Engineer: The target is arsenate reductase from Actinomycetes: MTDGPVNAPTPTSDAPAGPTVLFVCTHNAGRSQMALGFFNRLVGDRATGCSGGSTPGSALNPLVVRAMAERGIDISGEYPKRWTHDLVRAADVVIDMGCGDADPILTGHRFEQWWLPDPADRDLDEVRAIRDSIEQRVRRLVTDLGLPVVDRARV

The starting minibinder is: SKYGPKIEFLKKLKNGEEIAVIIEQLGEDFVAITIKIKDKKGKEYIFRKEPQIPFSNADKIGKRIIKYLEENIEKIRGINISKIDLDEFLKVN

Here is the predicted structure of the unmutated complex.
């Protein structure tokens, strides 16, 4: 009957003062998970990140998990989950990375569509290139939102 | 990594609203098109899409988009700007 919890923010006691950013892709197994990982690394508790998929996969893409670990970001505790209209409505920013769904009920003040290849069925070098492109876009987004950017290299 | 050139189209309306269209080269055949609308209270609404269009078309497309937004701003405020069909403006001959 019930699946796992919907990807709703769960603040640790007080909600952060910054925006809520929702990253979506088709499966929530690759692109949106990478974006969320970089976003959380860069913003910490100054903003809230969420991710979801229109047709969630059964598991994270293993090459994506490995590629993120090379940057010191552990996403292995995440799982693919469906975005909901309530989550989209609550978000201040929605980033679409290839859902292919033209039905975003987008009521926030910022909506972006990023052109990014699907990492599914690609080798690790291709996944690394996608990862790096996502990092670049996330850093620009964080700056555009007026959030401090911590430029730390990671293994 | 590097980001290519960009072109900005800015229009300030008599009622105090502001419209911006920003087109930036992302790669050989791709651009980012960012539309910003700032209402009279200073609230900014932003829509961005990354279509497969050579940057050489950016000036013509940007002029078309800014004109459309200016002529239709009242309808756009009643509609989510993410539903603007940019494909009509992206076709060039």
């Amino acid at each position: 009957m019930t699946d796992g919890p919907v990807n709703a923010p769960t603040p640790t006691s007080d909600a952060p003062a910054g925006p809520t950013v929702l990253f979506v892709c088709t499966h929530n197994a690759g692109r949106s998970q990478m974006a969320l990982g970089f976003f959380n690394r860069l913003v910490g508790d100054r903003a809230t990140g969420c991710s979801g998929g229109s047709t969630p996969g059964s598991a994270l893409n293993p090459l994506v998990v490995r590629a993120m670990a090379e940057r010191g970001i552990d996403i292995s505790g995440e799982y693919p989950k469906r975005w909901t209209h309530d989550l989209v409505r609550a978000a201040d920013v929605v980033i679409d990375m290839g859902c292919g769904d033209a039905d975003p009920i987008l009521t926030g003040h910022r909506f972006e569509q990023w052109w990014l290849p699907d990492p599914a069925d690609r080798d690790l070098d291709e996944v690394r290139a996608i990862r790096d492109s996502i990092e670049q876009r996330v850093r620009r987004l964080v700056t555009d939102l007026g959030l401090p950017v911590v430029d730390r290299a990671r293994v | 990594s590097k980001y290519g050139p960009k072109i900005e189209f800015l229009k300030k309306l008599k009622n105090g609203e502001e419209i911006a269209v920003i087109i930036e080269q992302l790669g050989e055949d791709f651009v980012a098109i960012t539309i910003k609308i700032k209402d009279k209270k200073g609230k900014e609404y932003i829509f961005r899409k990354e279509p497969q269009i050579p940057f050489s078309n950016a000036d013509k497309i940007g002029k078309r988009i800014i004109k459309y937004l200016e002529e239709n701003i009242e309808k756009i405020r009643g509609i989510n700007i993410s539903k603007i069909d940019l494909d009509e403006f992206l076709k060039v001959n």

All structures and outcomes here are computed, not measured in an experiment.

The first step makes two replacements in the binder, D29N and F47Y. What happens?

Analyst: The pair outperforms the starting design in silico and becomes the template, the design that subsequent steps build on. On binder strand 4, Tyr47 rests against target Phe111 as Phe47 does, and adds a hydrogen bond to target Gln113. Binder Glu50 also gains a backbone hydrogen bond with Gln113, and binder Gln52 settles against target Trp115. Loop position 29 makes no lasting contact as either Asp or Asn. The tyrosine hydroxyl is a plausible contributor, but neither replacement is isolated.

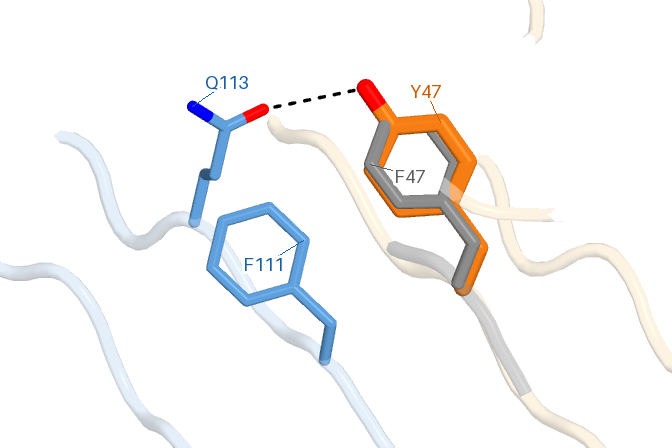
F47Y is shown with the old side chain in gray, the new one in orange, and target Phe111 and Gln113 in blue. Dashes in these pictures mark polar contacts in a single prediction; the discussion ignores those that don't recur across predictions.

Engineer: What about Y47R at the same position?

Analyst: It underperforms the template by a wide margin in silico. Tyr47 engages target Phe111 and Gln113, whereas the arginine variant cannot be placed reliably. A flexible, charged chain is probably a poorer partner for Phe111 than an aromatic ring.

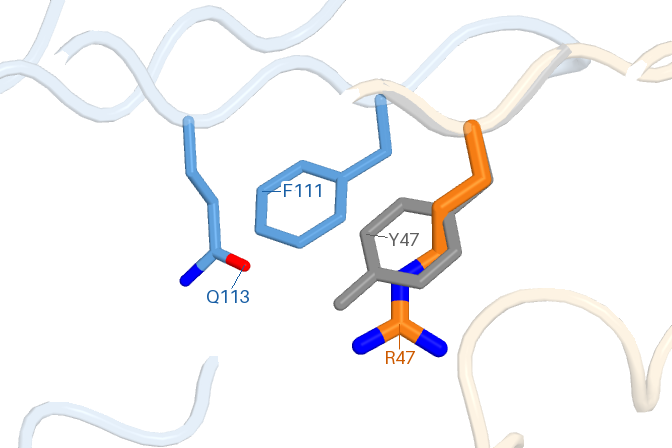
Y47R is overlaid on the template's pose beside target Phe111 and Gln113.

Engineer: How does E28K fare?

Analyst: In silico, it underperforms badly. Neither side chain at this loop position keeps contact with the target, yet the binder shifts and its Arg48 stops packing against target Arg140. The charge reversal may act at a distance, but direct contacts don't explain it.

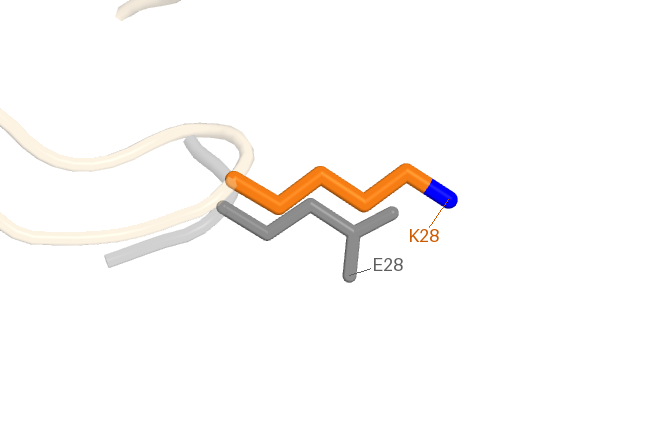
E28K is shown with no target residue near enough to draw.

Engineer: And N57K, in binder helix 1?

Analyst: That underperforms in silico, so the template stays. Neither Asn57 nor Lys57 engages the target steadily. Binder Ile79 loses its contact with target Thr107, though the connection is unclear.

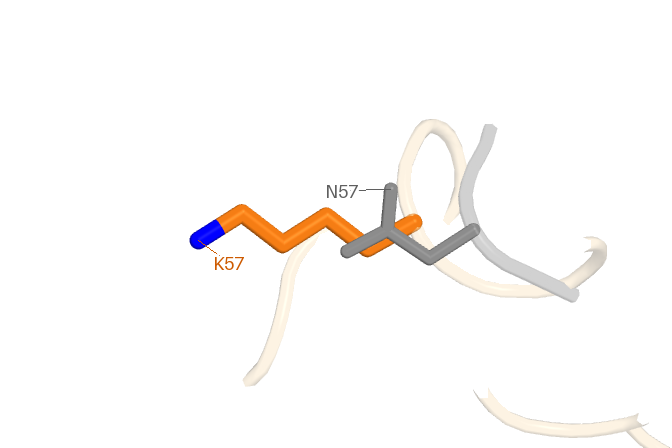
N57K appears without target residues, as none lies close enough.

Engineer: What does E50H do?

Analyst: It underperforms heavily in silico. In the loop after strand 4, binder Glu50 hydrogen-bonds to the backbone of target Gln113 and Trp115, lies against Trp114 and Arg137, and forms a salt bridge with that arginine. With histidine, no dependable pose emerges. Losing the negative charge opposite Arg137 is a likely cause.

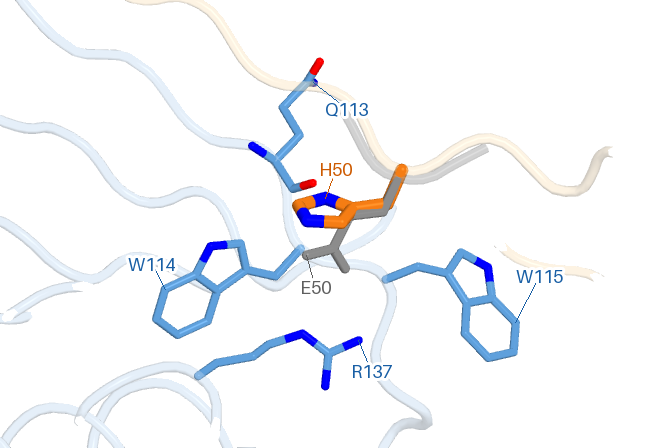
E50H is overlaid on the template's pose with target Gln113, Trp114, Trp115 and Arg137.

Engineer: The next step combines Y47R with I79T. How does it compare?

Analyst: The combination greatly underperforms the template in silico. Binder Arg47 keeps the tyrosine's contacts with target Phe111 and Gln113, but the pose moves. In binder helix 2, Ile79's packing against target Thr107 gives way to Thr79 grazing target Gly108. Y47R alone already does poorly, so the threonine's share is unknown.

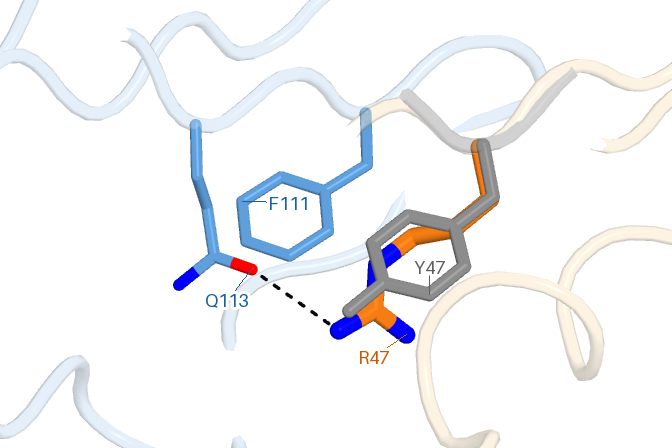
Y47R is shown with target Phe111 and Gln113.

Engineer: What about E44L together with Y45Q?

Analyst: They underperform sharply in silico. On the template's strand 4, Glu44 only brushes target His109, while Tyr45 lies against it. The variant has no trustworthy placement. Loss of the ring beside His109 could matter, but the two replacements can't be separated.

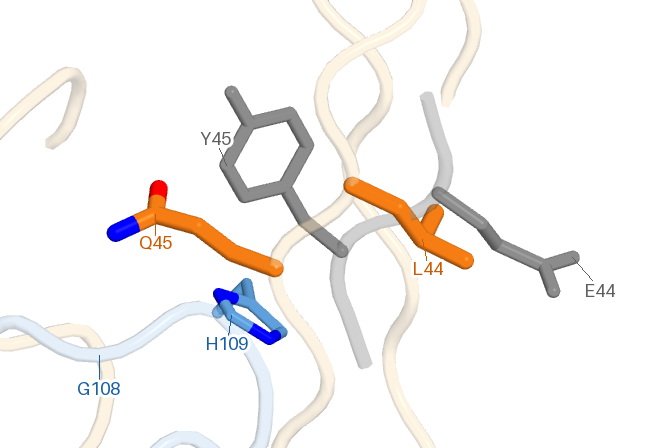
E44L and Y45Q are shown near target Gly108 and His109.

Engineer: And E50R with Q52G?

Analyst: This pair also underperforms by a large margin in silico, and its pose is uncertain. It removes both the acid that pairs with target Arg137 and the glutamine side chain that rests on target Trp115. Either loss could contribute.

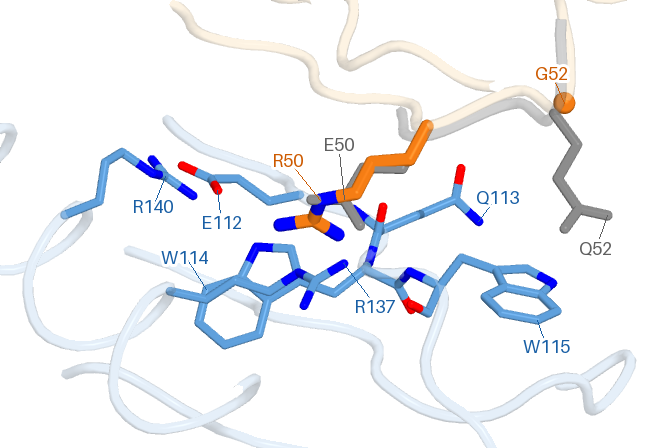
E50R and Q52G are overlaid on the template's pose near target residues including Trp114, Trp115 and Arg137.

Engineer: How does L26H do, on binder strand 2?

Analyst: It underperforms in silico. Leu26 makes glancing contact with target Arg137, and His26 holds no steady contact. So small a difference offers only a weak explanation.

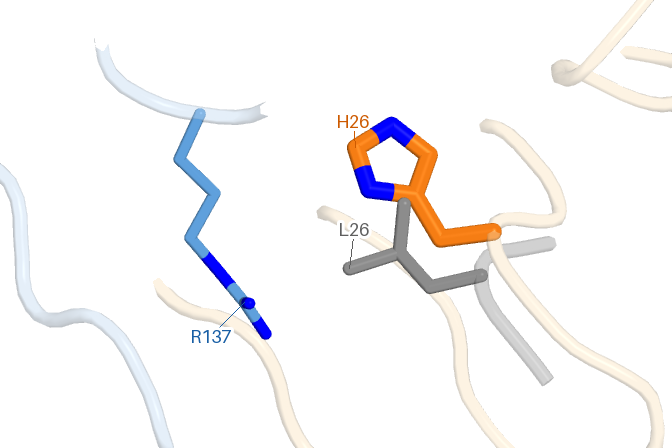
L26H is shown beside target Arg137.

Engineer: What comes of I79E?

Analyst: In silico it underperforms severely. Binder Ile79 sits against target Thr107, while the glutamate variant finds no reliable pose. A charge may be poorly tolerated beside the target's uncharged Leu106 to Gly108 stretch.

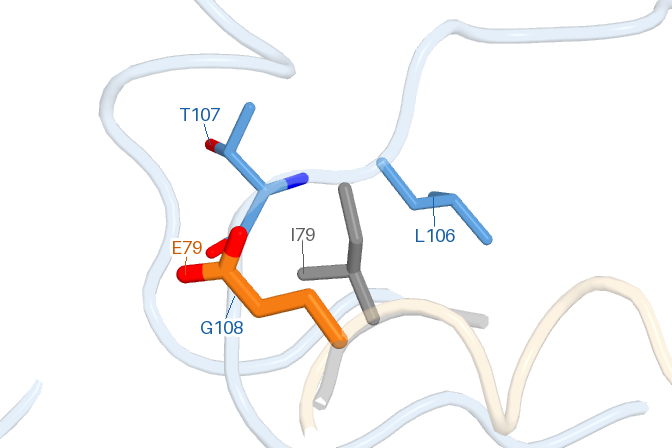
I79E is overlaid on the template's pose with target Leu106, Thr107 and Gly108.

Engineer: And Y3F, in the loop near the binder's N-terminus?

Analyst: It roughly matches the template in silico and isn't carried forward. Tyr3 just grazes target Gln136, and Phe3 has no persistent contact, which suggests the hydroxyl contributes little.

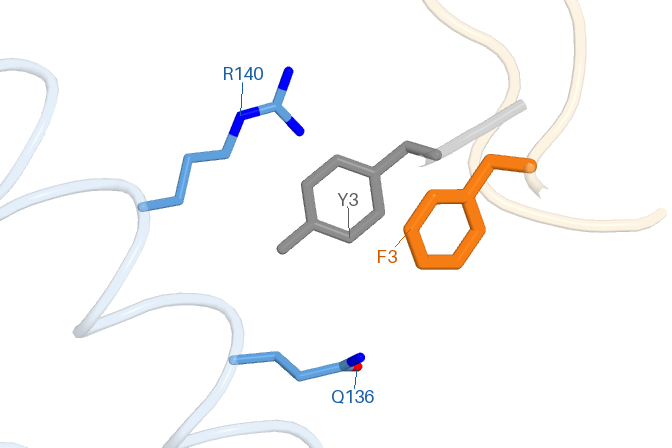
Y3F is shown with target Gln136 and Arg140.

Engineer: What does E50R do on its own?

Analyst: It underperforms drastically in silico, even with binder Gln52 intact. No credible pose remains. Arginine would put a positive charge where Glu50 pairs with target Arg137. Histidine also does poorly here, so the missing carboxylate is the simplest shared explanation.

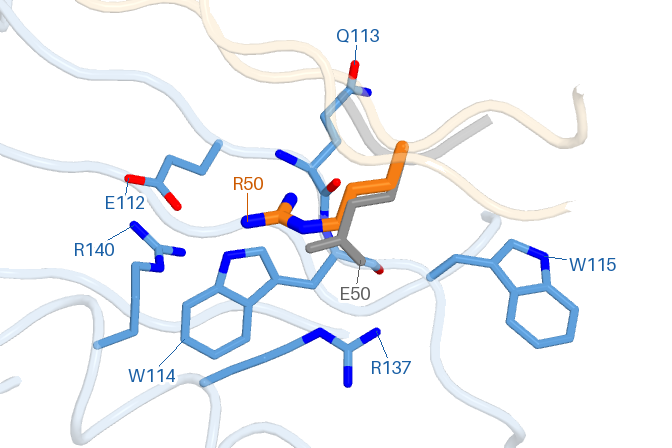
E50R is overlaid on the template's pose near target residues including Trp115, Arg137 and Arg140.

Engineer: How about I79P?

Analyst: It outperforms the template in silico and takes its place. Where binder Ile79 packs against target Thr107, Pro79 touches target Leu106 and Thr107 only lightly, so the contacts don't account for the gain. Proline is nonpolar, unlike the glutamate tried here, and its restricted backbone may help position helix 2.

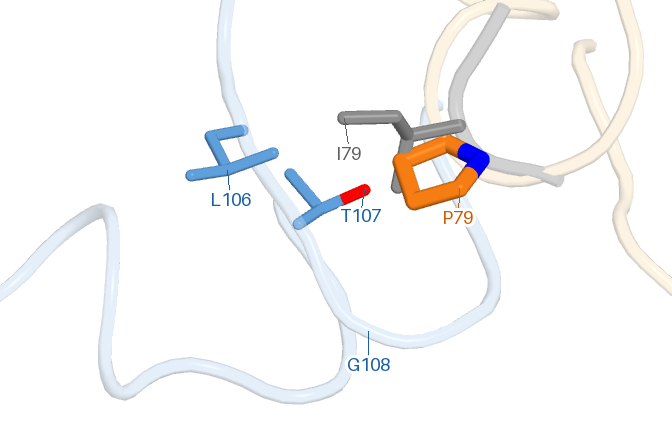
I79P is shown with target Leu106, Thr107 and Gly108.

Engineer: What happens with S82F, in that same helix?

Analyst: This variant outperforms in silico and becomes the template. Binder Ser82 reaches only target Phe111, whereas Phe82 lies against target Leu106, Gly108, His109, Arg110 and Phe111. The large hydrophobic ring probably fills space that serine leaves open where the target's loop runs into its strand.

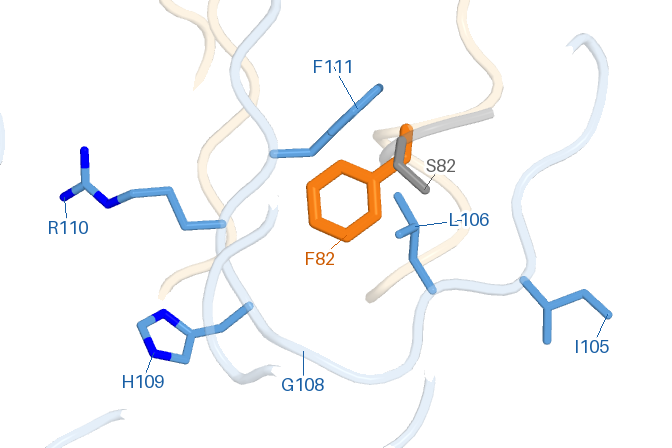
S82F is shown with target Ile105, Leu106, Gly108, His109, Rounded out by Arg110 and Phe111.

Engineer: And K49S, on binder strand 4?

Analyst: It underperforms the new template greatly in silico. Lys49 only skims target Gln113, yet the serine variant can't be placed with confidence. That faint contact doesn't explain so large an effect.

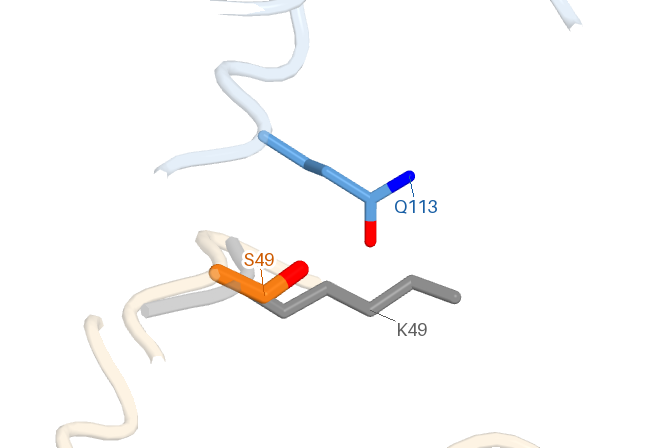
K49S is overlaid on the template's pose beside target Gln113.

Engineer: How does E50R fare with Pro79 and Phe82 in the binder?

Analyst: Once again it underperforms heavily in silico. Glu50's salt bridge to target Arg137 is no longer possible, and the pose is unresolved. The helix 2 replacements apparently can't compensate.

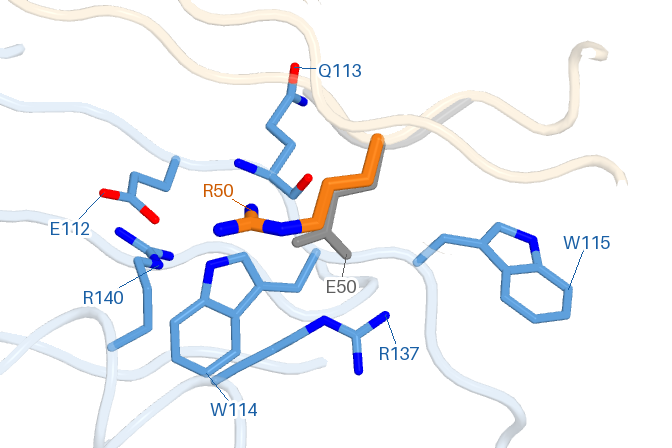
E50R is overlaid on the current template's pose near target residues including Trp114, Trp115 and Arg137.

Engineer: What about R48Q?

Analyst: In silico, it underperforms by a long way. On strand 4, binder Arg48 pairs its backbone with target Phe111 and Gln113, forms a salt bridge with target Glu112, and lies against target Arg140 despite their like charges. Glutamine would remove that repulsion, but it yields no dependable pose. The salt bridge seems to matter more.

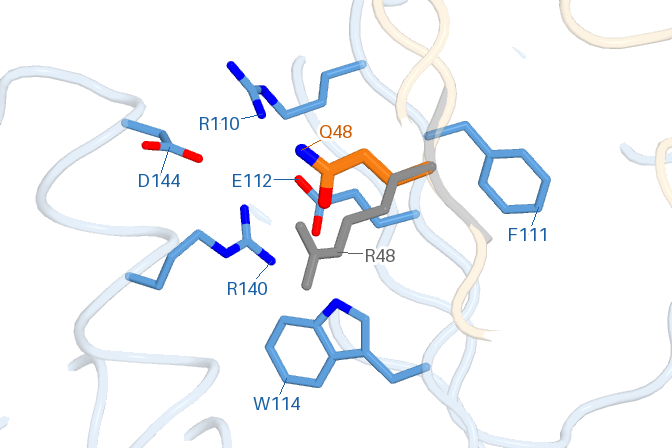
R48Q is overlaid on the template's pose near target residues including Phe111, Glu112 and Arg140.

Engineer: And Y45F combined with Q52E?

Analyst: The pair is about level with the template in silico, so it isn't kept. Binder Phe45 rests on target His109 just as Tyr45 does, while Glu52 loses the glutamine's contact with target Trp115. Neither the hydroxyl nor that contact looks essential, though opposing effects could cancel.

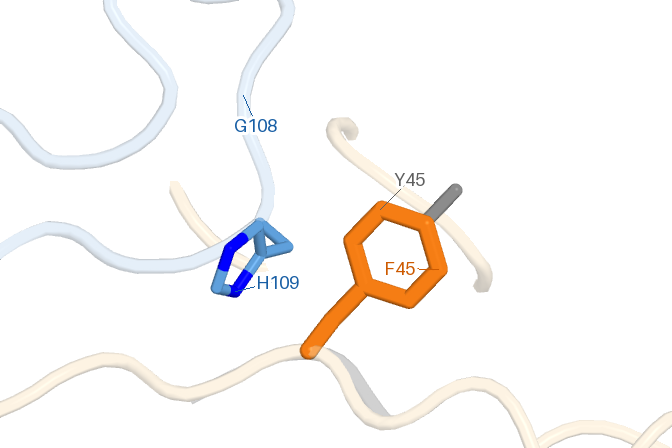
Y45F is shown with target Gly108 and His109.

Engineer: Which design comes out best overall?

Analyst: The template carrying D29N, F47Y, I79P and S82F, which far outperforms the start in silico and has a confidently predicted interface. Its sequence is: SKYGPKIEFLKKLKNGEEIAVIIEQLGENFVAITIKIKDKKGKEYIYRKEPQIPFSNADKIGKRIIKYLEENIEKIRGPNIFKIDLDEFLKVN

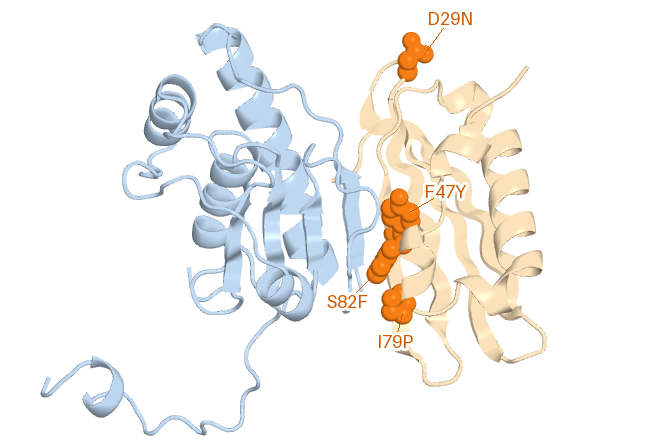
The whole complex shows the target in pale blue and the binder in pale orange, with the side chains from D29N, F47Y, I79P and S82F as orange spheres.

Engineer: So what does this target want from a binder?

Analyst: The predictions favor a strand that pairs with the target's backbone at His109, Phe111 and Gln113, here through binder Ile46, Arg48 and Glu50. They favor complementary charges along it, with binder Arg48 facing target Glu112 and binder Glu50 facing target Arg137.

Aromatic side chains supply much of the modelled packing. Binder Tyr47 meets target Phe111 and hydrogen-bonds to Gln113, binder Phe82 sits between target Leu106 and Phe111, and a ring at binder position 45 covers target His109. Binder Phe30, which is never varied, rests on target Trp115. Proline is the best of the residues tried at binder position 79.

The predictions disfavor removing the binder's charges at 48 or 50, or introducing arginine at 47 or glutamate at 79. They also argue against L26H, E28K, K49S and N57K, even though those binder positions have little or no direct contact with the target.